# A minibinder on the strands and loops of an Ecp2 domain protein

The binder covers a patch of β-strands and neighbouring loops, where hydrophobic, polar and charged side chains lie close together. This surface belongs to an Ecp2 effector protein domain-containing protein from Sordariomycetes, and the sequence here may be just one domain of it.

Target sequence: MKLQMMSAVALATLVHVSTANFDVYMADEQTAIPQVWPVWHIWDTDPNCDEVLGDNPNYLGSDDVSGDNVGVRCDADDLRDCVSQSAPAEAIRILEMNFNNDDPIYHWTIYQDRNYDMIGLDGNVYGNCILFPGNSYDCVNPLIGGFSGTRKFRCLTEFTAAQIKAEWGN

Starting binder, 68 residues: MTILEPNRVLLNFDSEAKASRFLDLVTAVPGLKVRASYEISGDPYELDLRMNDPKYRETVRRIYEEVQ

Predicted structure:
Amino acid sequence: MKLQMMSAVALATLVHVSTANFDVYMADEQTAIPQVWPVWHIWDTDPNCDEVLGDNPNYLGSDDVSGDNVGVRCDADDLRDCVSQSAPAEAIRILEMNFNNDDPIYHWTIYQDRNYDMIGLDGNVYGNCILFPGNSYDCVNPLIGGFSGTRKFRCLTEFTAAQIKAEWGN
Amino acid sequence: MTILEPNRVLLNFDSEAKASRFLDLVTAVPGLKVRASYEISGDPYELDLRMNDPKYRETVRRIYEEVQ
């Protein structure tokens, strides 16, 4: 009967991949002057080194990411776990992410004790993140330095890193 | 796949790539909203997945089977 064929075609159409979700990486920026400082990166898919070394925002760690203060606040029982790529992602208790000071919709906080629900400034839930280790990069340009990074979370949401970054560099 | 509630399943993946592809495909399903958590005490790629409506469970099952 033709119903099975219609269902198979509809299922194949429905499973066509679109870009949604974004990943959160704990990273280190290395400059040509040998300084290393922690930064945070977001990506839609596992990046290659051309992307990592390209024009991409470095979100700085900060104790205050309120209002116009773009950046990431990280809290853990041992604060060293907020700058250690080798630390397990579940060591992070709170991650507050203010990605865009022009649009407060891109300001979310995740809490370990709330299943990493993405809580907006309005108190609404915009998705949830999961512990998602398993990818890292170590990308070097000998003229300008480089980045290393380790994925900590995947955030299941309608927002993408591309959307969040659209205001960057403009 | 283990059914925990009509709208909640446990899924196991033997690699990060399979879990990643599953999540990409599931989040592309029109009308489906999911929440997930990682089970720390189990397989590193064990997802406890909750759907907004049990009617999506068969679709989720088919996507899960497809990525295996």

All structures and binding effects here are computed, not measured, and may be mistaken. Each candidate is made from the working design, the best one so far, and is compared with it.

## The binder's helix 1 and strand 3

Problem: The starting binder has no reliable placement on the target, so no contacts can be assigned to its Leu25 or Thr27. What do Leu25→Ile and Thr27→Tyr do together in helix 1?

Solution: The candidate is predicted to bind worse, and the start remains the working design. Placement is still uncertain, so contacts cannot explain the result.

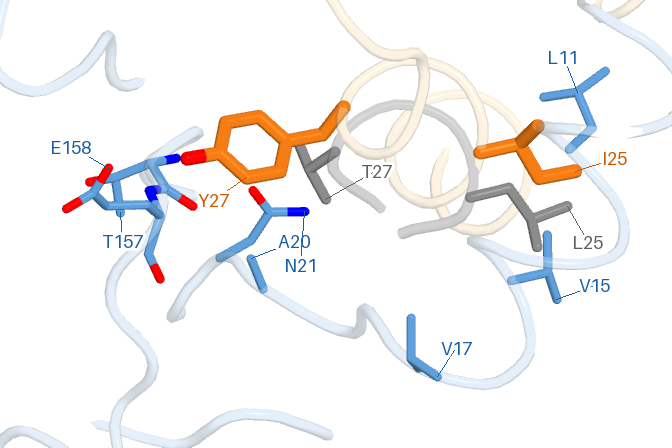
Leu25→Ile and Thr27→Tyr, with old side chains in gray, new ones in orange, and target residues including Ala20, Asn21 and Thr157 in blue. Each close-up shows one of several predicted models, with close polar atoms joined by dashes; the text follows the consensus of the predictions, so the two can differ.

Problem: Binder Ile40, in strand 3, likewise has no assignable contacts. How does Ile40→Pro fare?

Solution: It is predicted to strengthen binding and is carried forward. The binder now takes a defined position, with Pro40 against target Leu131 and Pro133. The compact ring probably suits these nonpolar partners, and its restricted backbone may steady the strand.

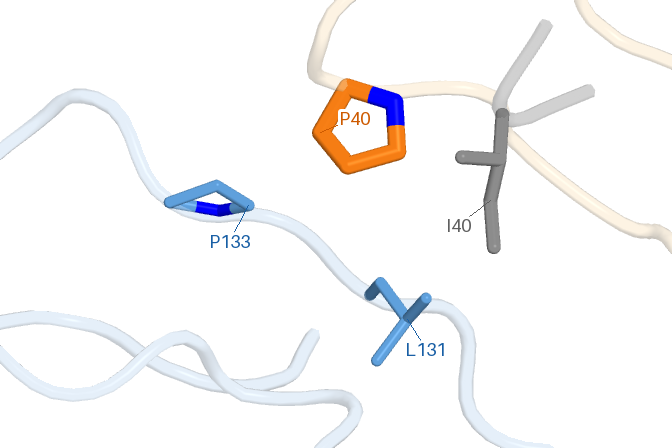
Ile40→Pro beside target Leu131 and Pro133, with the old binder laid onto the new pose.

Problem: In the same strand, the backbone of binder Ala36 hydrogen-bonds to target Asn128. What follows from Ala36→Gln?

Solution: The predicted effect is negative, so alanine stays. The binder can no longer be placed with confidence, perhaps because glutamine is too long for a spot where the chains meet so closely.

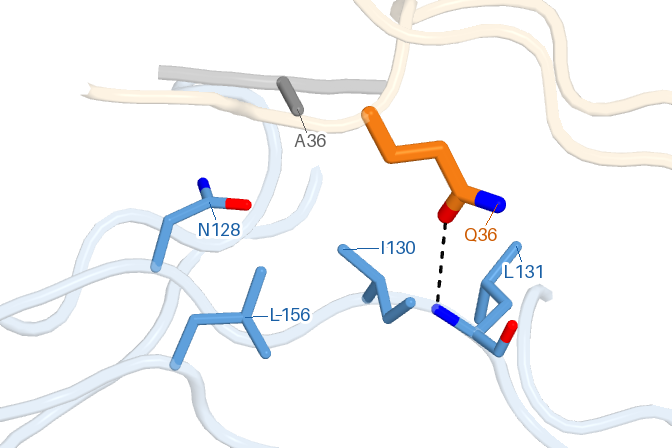
Ala36→Gln with target Asn128, Ile130, Leu131 and Leu156.

Problem: Binder Tyr38, also in strand 3, rests on target Ile130 and Phe132. What happens with Tyr38→Ser?

Solution: This candidate is predicted to bind far better and becomes the working design. Ser38 still meets Ile130 and adds a hydrogen bond to the backbone of target Leu131. Binder Tyr45 now lies against target Phe132, while binder Glu16 leaves that ring. The short serine likely supplies a well-placed hydroxyl and frees room for its neighbours to settle.

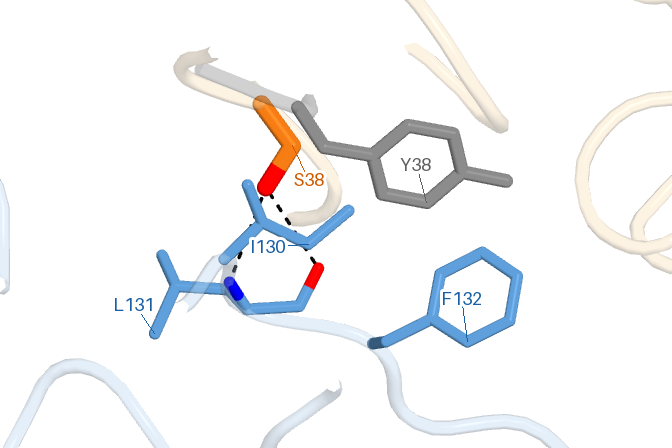
Tyr38→Ser with target Ile130, Leu131 and Phe132.

## Charged side chains and the binder's outer positions

Problem: Binder Glu16, in helix 1, forms a salt bridge with target Arg151 but sits near the like charge of target Asp46. What does Glu16→Ala do?

Solution: Predicted binding is about the same, and Glu16 is kept. Alanine only grazes target Phe132, Pro133, Gly134 and Arg151. Losing the attraction may be offset by relief from the repulsion.

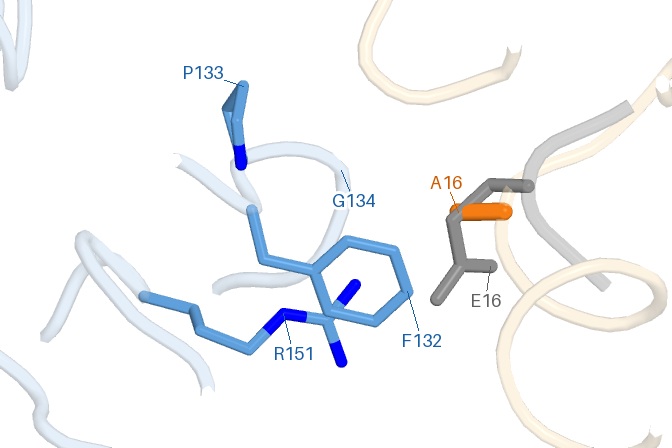
Glu16→Ala with target Phe132, Pro133, Gly134 and Arg151.

Problem: Binder Arg21, in helix 1, has no lasting contact with the target. Does Arg21→Tyr make a difference?

Solution: It is predicted to weaken binding and is dropped. The tyrosine brushes target His16 and the binder shifts, so that its Ala19, Leu23 and Tyr45 leave target Phe132 while its Glu16 returns there. The cost probably comes from this poorer hydrophobic cover for the ring.

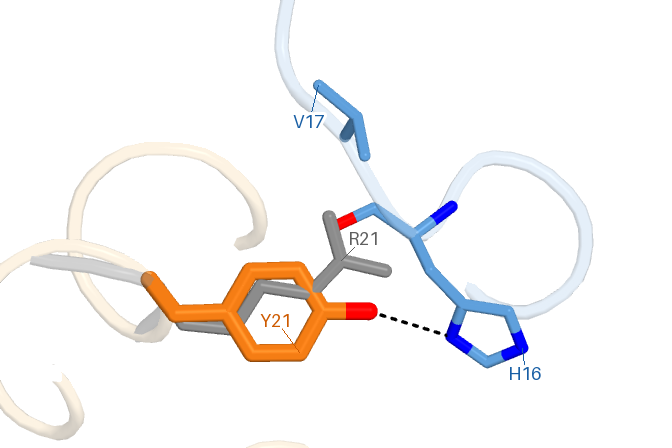
Arg21→Tyr with target His16 and Val17, the old binder laid onto the new pose.

Problem: Binder Arg35, in strand 3, makes a salt bridge with target Asp117 and lies along target Asn128. How does Arg35→Ala compare?

Solution: The candidate is predicted to bind worse, so arginine remains. Alanine hardly reaches Asn128 and cannot pair with Asp117, which is the likely reason. Binder Glu16 also regains its contact with target Phe132.

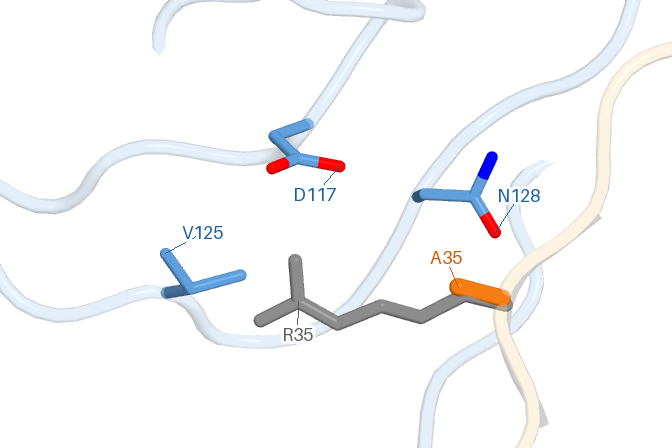
Arg35→Ala with target Asp117, Val125 and Asn128.

Problem: Neither binder Pro44, in strand 4, nor binder Arg62, in helix 2, touches the target consistently. What comes of Pro44→Ile with Arg62→Lys?

Solution: The predicted effect is positive, and both changes enter the working design. Neither new residue holds a target contact, so the interface offers no explanation. Isoleucine generally suits a strand better than proline does, but neither change can be credited separately.

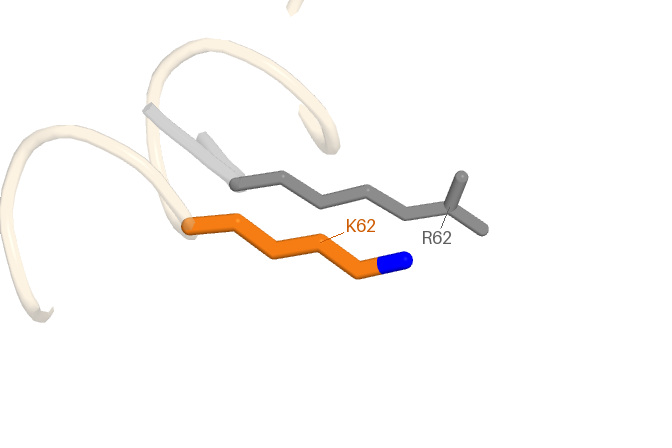
Arg62→Lys, with no target residue close enough to be drawn.

## Around target Asp117, Phe132 and Arg154

Problem: Binder Ser20, in helix 1, touches target Phe132 and has both side-chain and backbone hydrogen bonding with target Arg154. Binder Arg35 pairs with target Asp117 and meets Asn128. What do Ser20→Gly and Arg35→Leu do?

Solution: Together they are predicted to weaken binding greatly, and neither is kept. Gly20 retains only the backbone bond, and Leu35 only the Asn128 contact. Binder Ser37 gains a hydrogen bond to target Asn115, but binder Ala19 and Leu23 come off Phe132. Lost polar interactions and looser packing may both contribute, and glycine tends to destabilize helices.

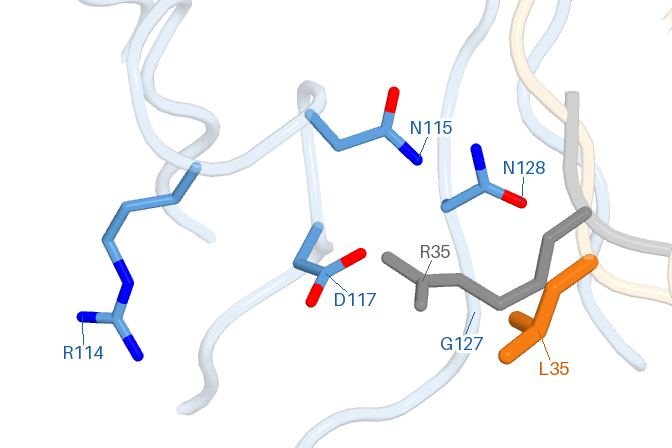
Arg35→Leu with target Arg114, Asn115, Asp117, Gly127 and Asn128.

Problem: Binder Tyr45, in strand 4, covers target Phe132 and Pro133 and hydrogen-bonds to the Pro133 backbone. What if Tyr45→Phe is combined with Arg35→Gln at the salt bridge to target Asp117?

Solution: This candidate is predicted to bind worse and is set aside. Gln35 still meets target Asn128 and hydrogen-bonds to Asp117, but has no charge. Phe45 keeps only the Phe132 contact, which binder Ala19 loses. The missing charge, the missing hydroxyl or both could be responsible.

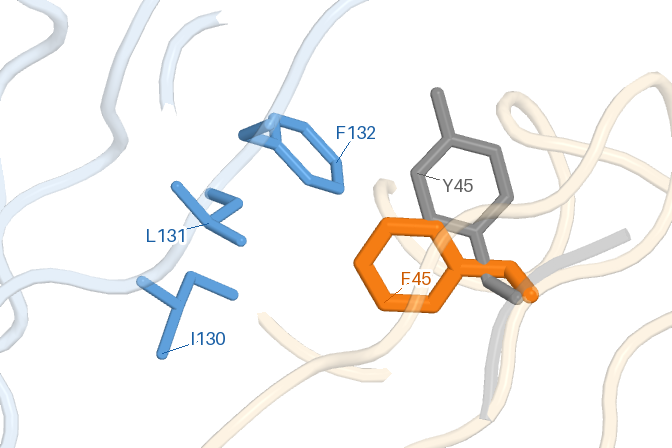
Tyr45→Phe with target Ile130, Leu131 and Phe132, the old binder laid onto the new pose.

Problem: Binder Leu23, in helix 1, nestles against target Phe132 and Leu156, while binder Tyr45 engages target Phe132 and Pro133. How do Leu23→Ser and Tyr45→Phe fare?

Solution: The predicted effect is strongly negative, and the working design stands. No dependable binding position remains. A small polar serine plausibly leaves a gap in the hydrophobic contact, though its share cannot be separated from that of Phe45.

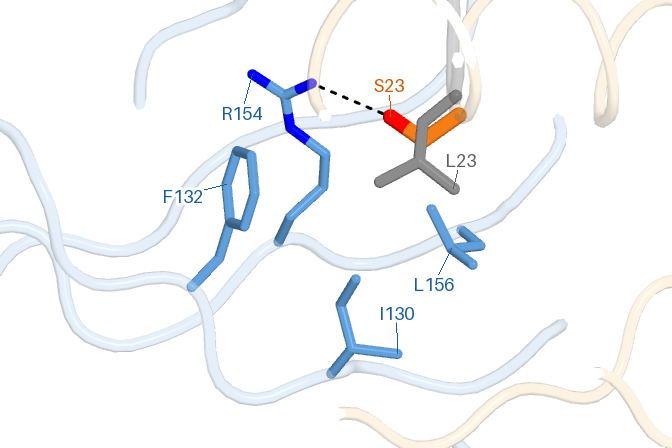
Leu23→Ser with target Ile130, Phe132, Arg154 and Leu156.

Problem: What happens when binder Tyr45, with its ring on target Phe132 and Pro133, is changed alone by Tyr45→Asp?

Solution: The candidate is predicted to bind far worse, so tyrosine stays. Aspartate finds no stable partner. Binder Ser38 also loses its packing against target Ile130, and binder Pro40 leaves target Leu131 and Pro133. A short, charged side chain seems unable to replace a ring that supports the surrounding contacts.

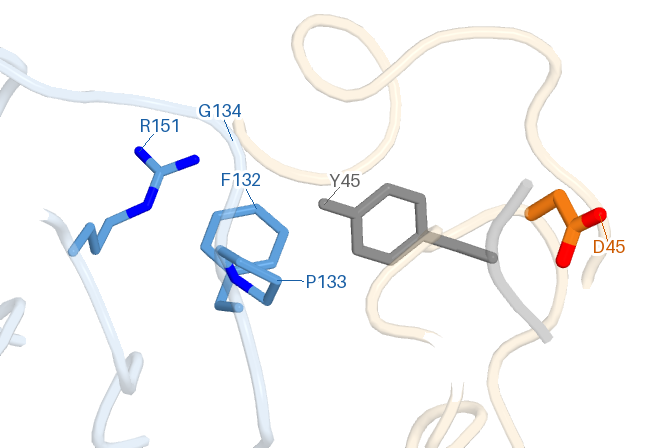
Tyr45→Asp with target Phe132, Pro133, Gly134 and Arg151.

## Along the target from Asn128 to Phe132

Problem: Binder Ala36 now makes backbone hydrogen bonds to target Asn115 and Asn128. What is the effect of Ala36→Ser?

Solution: It is predicted to weaken binding sharply and is discarded. The backbone bonds persist, although binder Tyr45 no longer packs against target Pro133. These contacts hardly explain so large a loss. Since glutamine also fares worse here, the site may prefer a side chain that is both small and nonpolar.

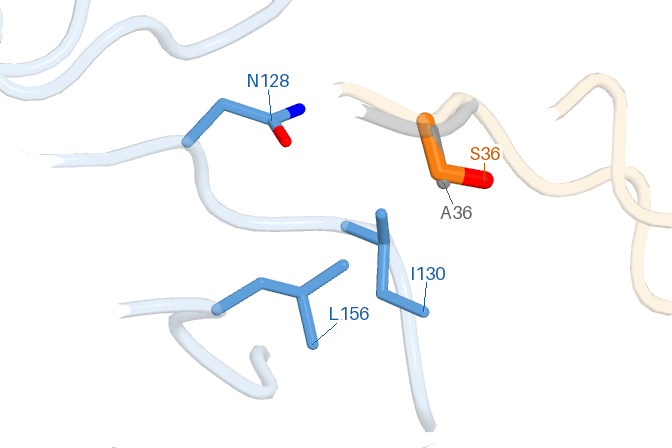
Ala36→Ser with target Asn128, Ile130 and Leu156.

Problem: Binder Ala19, in helix 1, sits against target Phe132. How does Ala19→Leu compare?

Solution: The predicted effect is roughly neutral, and alanine is retained. Leu19 touches Phe132, but binder Leu23 stops doing so. The larger side chain apparently trades one hydrophobic contact for another.

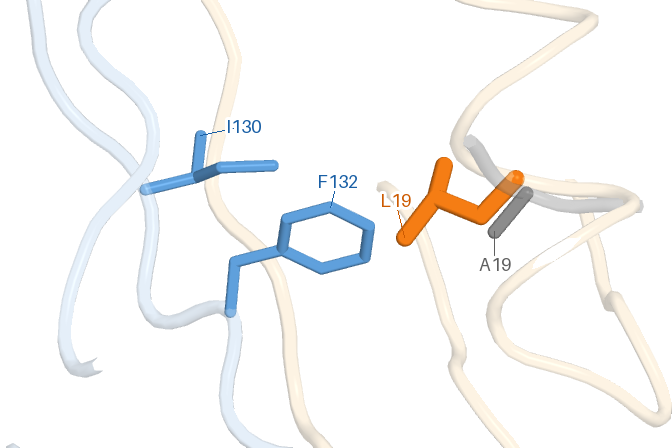
Ala19→Leu with target Ile130 and Phe132.

Problem: In strand 3, binder Ser37 skims target Asn115 and Ile130, while binder Ser38 meets Ile130 and bonds to the target Leu131 backbone. What do Ser37→Thr and Ser38→Leu bring?

Solution: The candidate is predicted to bind far worse, and both serines stay. Its placement becomes uncertain. Leucine cannot reproduce the hydrogen bond of Ser38, but this pair alone does not show which change matters.

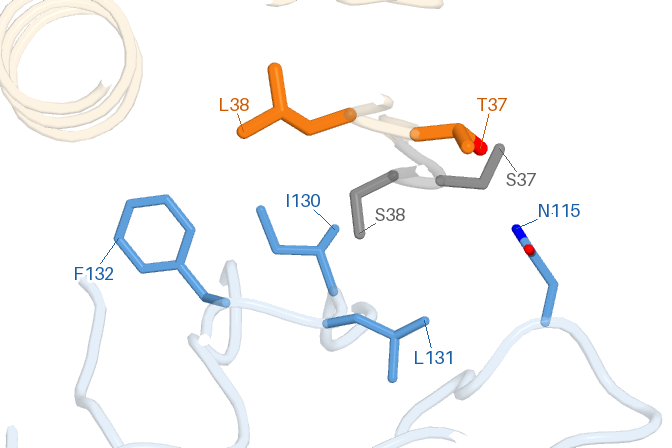
Ser37→Thr and Ser38→Leu with target Asn115, Ile130, Leu131 and Phe132.

Problem: What does Ser38→Leu do by itself, at the same contact with target Ile130 and Leu131?

Solution: It too is predicted to weaken binding greatly and is not adopted. The binder again lacks a reliable position, so Thr37 is not needed for the loss. With both tyrosine and leucine well behind serine, position 38 appears to call for a small hydrogen-bonding side chain.

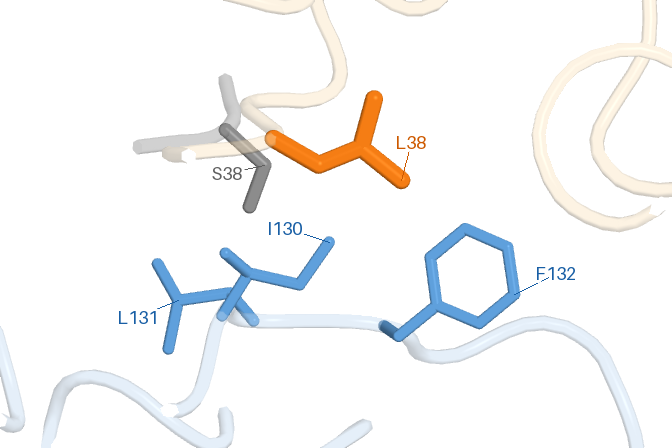
Ser38→Leu with target Ile130, Leu131 and Phe132, the candidate laid onto the earlier design's pose.

## The flanks of the binder's helix and sheet

Problem: Binder Asp24, in helix 1, forms a salt bridge with target Arg154, and binder Leu47, in strand 4, just reaches target Ile130. What follows from Asp24→Val with Leu47→Met?

Solution: The predicted effect is strongly negative, and neither change is carried forward. The binder has no well-defined position afterwards. Removing the partner of Arg154 is a plausible cause, but the methionine may contribute too.

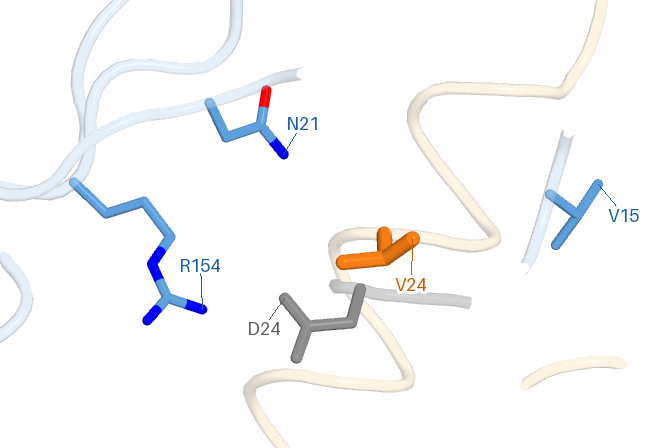
Asp24→Val with target Val15, Asn21 and Arg154.

Problem: Binder Ser41, in strand 3, makes no persistent target contact. What does Ser41→Asp do?

Solution: Predicted binding is essentially unchanged, so serine remains. Aspartate does not engage the target either, which is probably why its charge is tolerated.

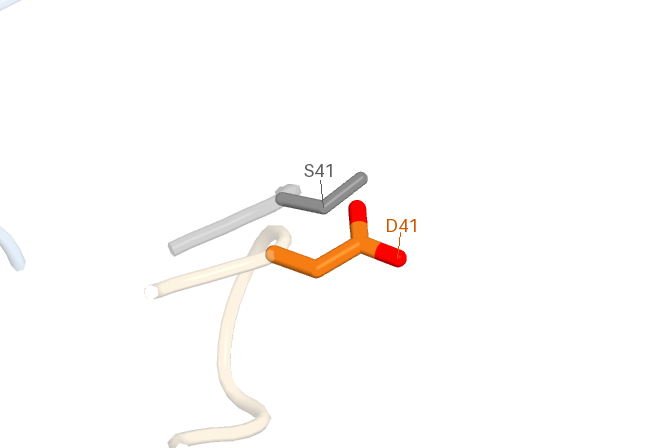
Ser41→Asp, with no target residue close enough to be drawn.

## The whole interface

The best design overall carries Tyr38→Ser, Ile40→Pro, Pro44→Ile and Arg62→Lys. It is predicted to bind far better than the start, with a confidently modelled interface.

Final sequence: MTILEPNRVLLNFDSEAKASRFLDLVTAVPGLKVRASSEPSGDIYELDLRMNDPKYRETVRKIYEEVQ

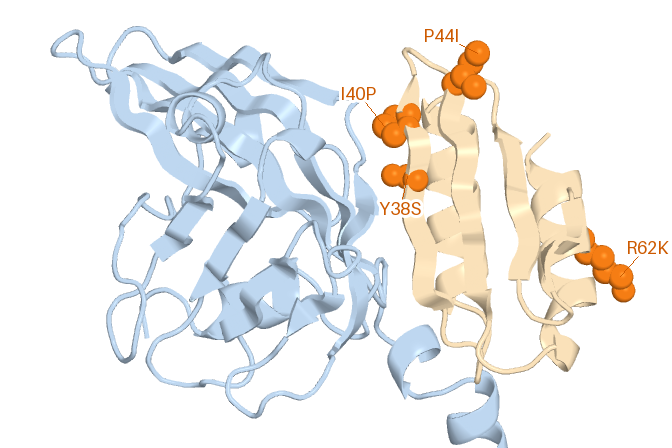
The final complex, with the target in pale blue, the binder in pale orange and the side chains that differ from the start as orange spheres.

The predictions favor a binder whose strand 3 lies close along the target from Asn128 to Pro133. That means alanine at binder position 36, a serine at 38 that can bond to the target Leu131 backbone, and proline at 40. They also favor enclosing target Phe132 with binder Ala19, Ser20, Leu23 and Tyr45, whose hydroxyl reaches the target Pro133 backbone.

Around this centre, the predictions favor a positive Arg35 opposite target Asp117. Binder Ser20 and Asp24 appear to suit target Arg154, though the evidence for them, as for Leu23, comes from paired changes. Binder Thr27 hydrogen-bonds to target Asn21, while the salt bridge from binder Glu16 seems dispensable.

The changes to avoid, by these predictions, are bulk at binder position 38, larger or polar residues at 36, loss of charge at 35 and a short acid at 45. Extra bulk at 19 brings no predicted gain, and even a position outside the interface, such as 21, deserves care because changing it can shift the binder's fit around target Phe132.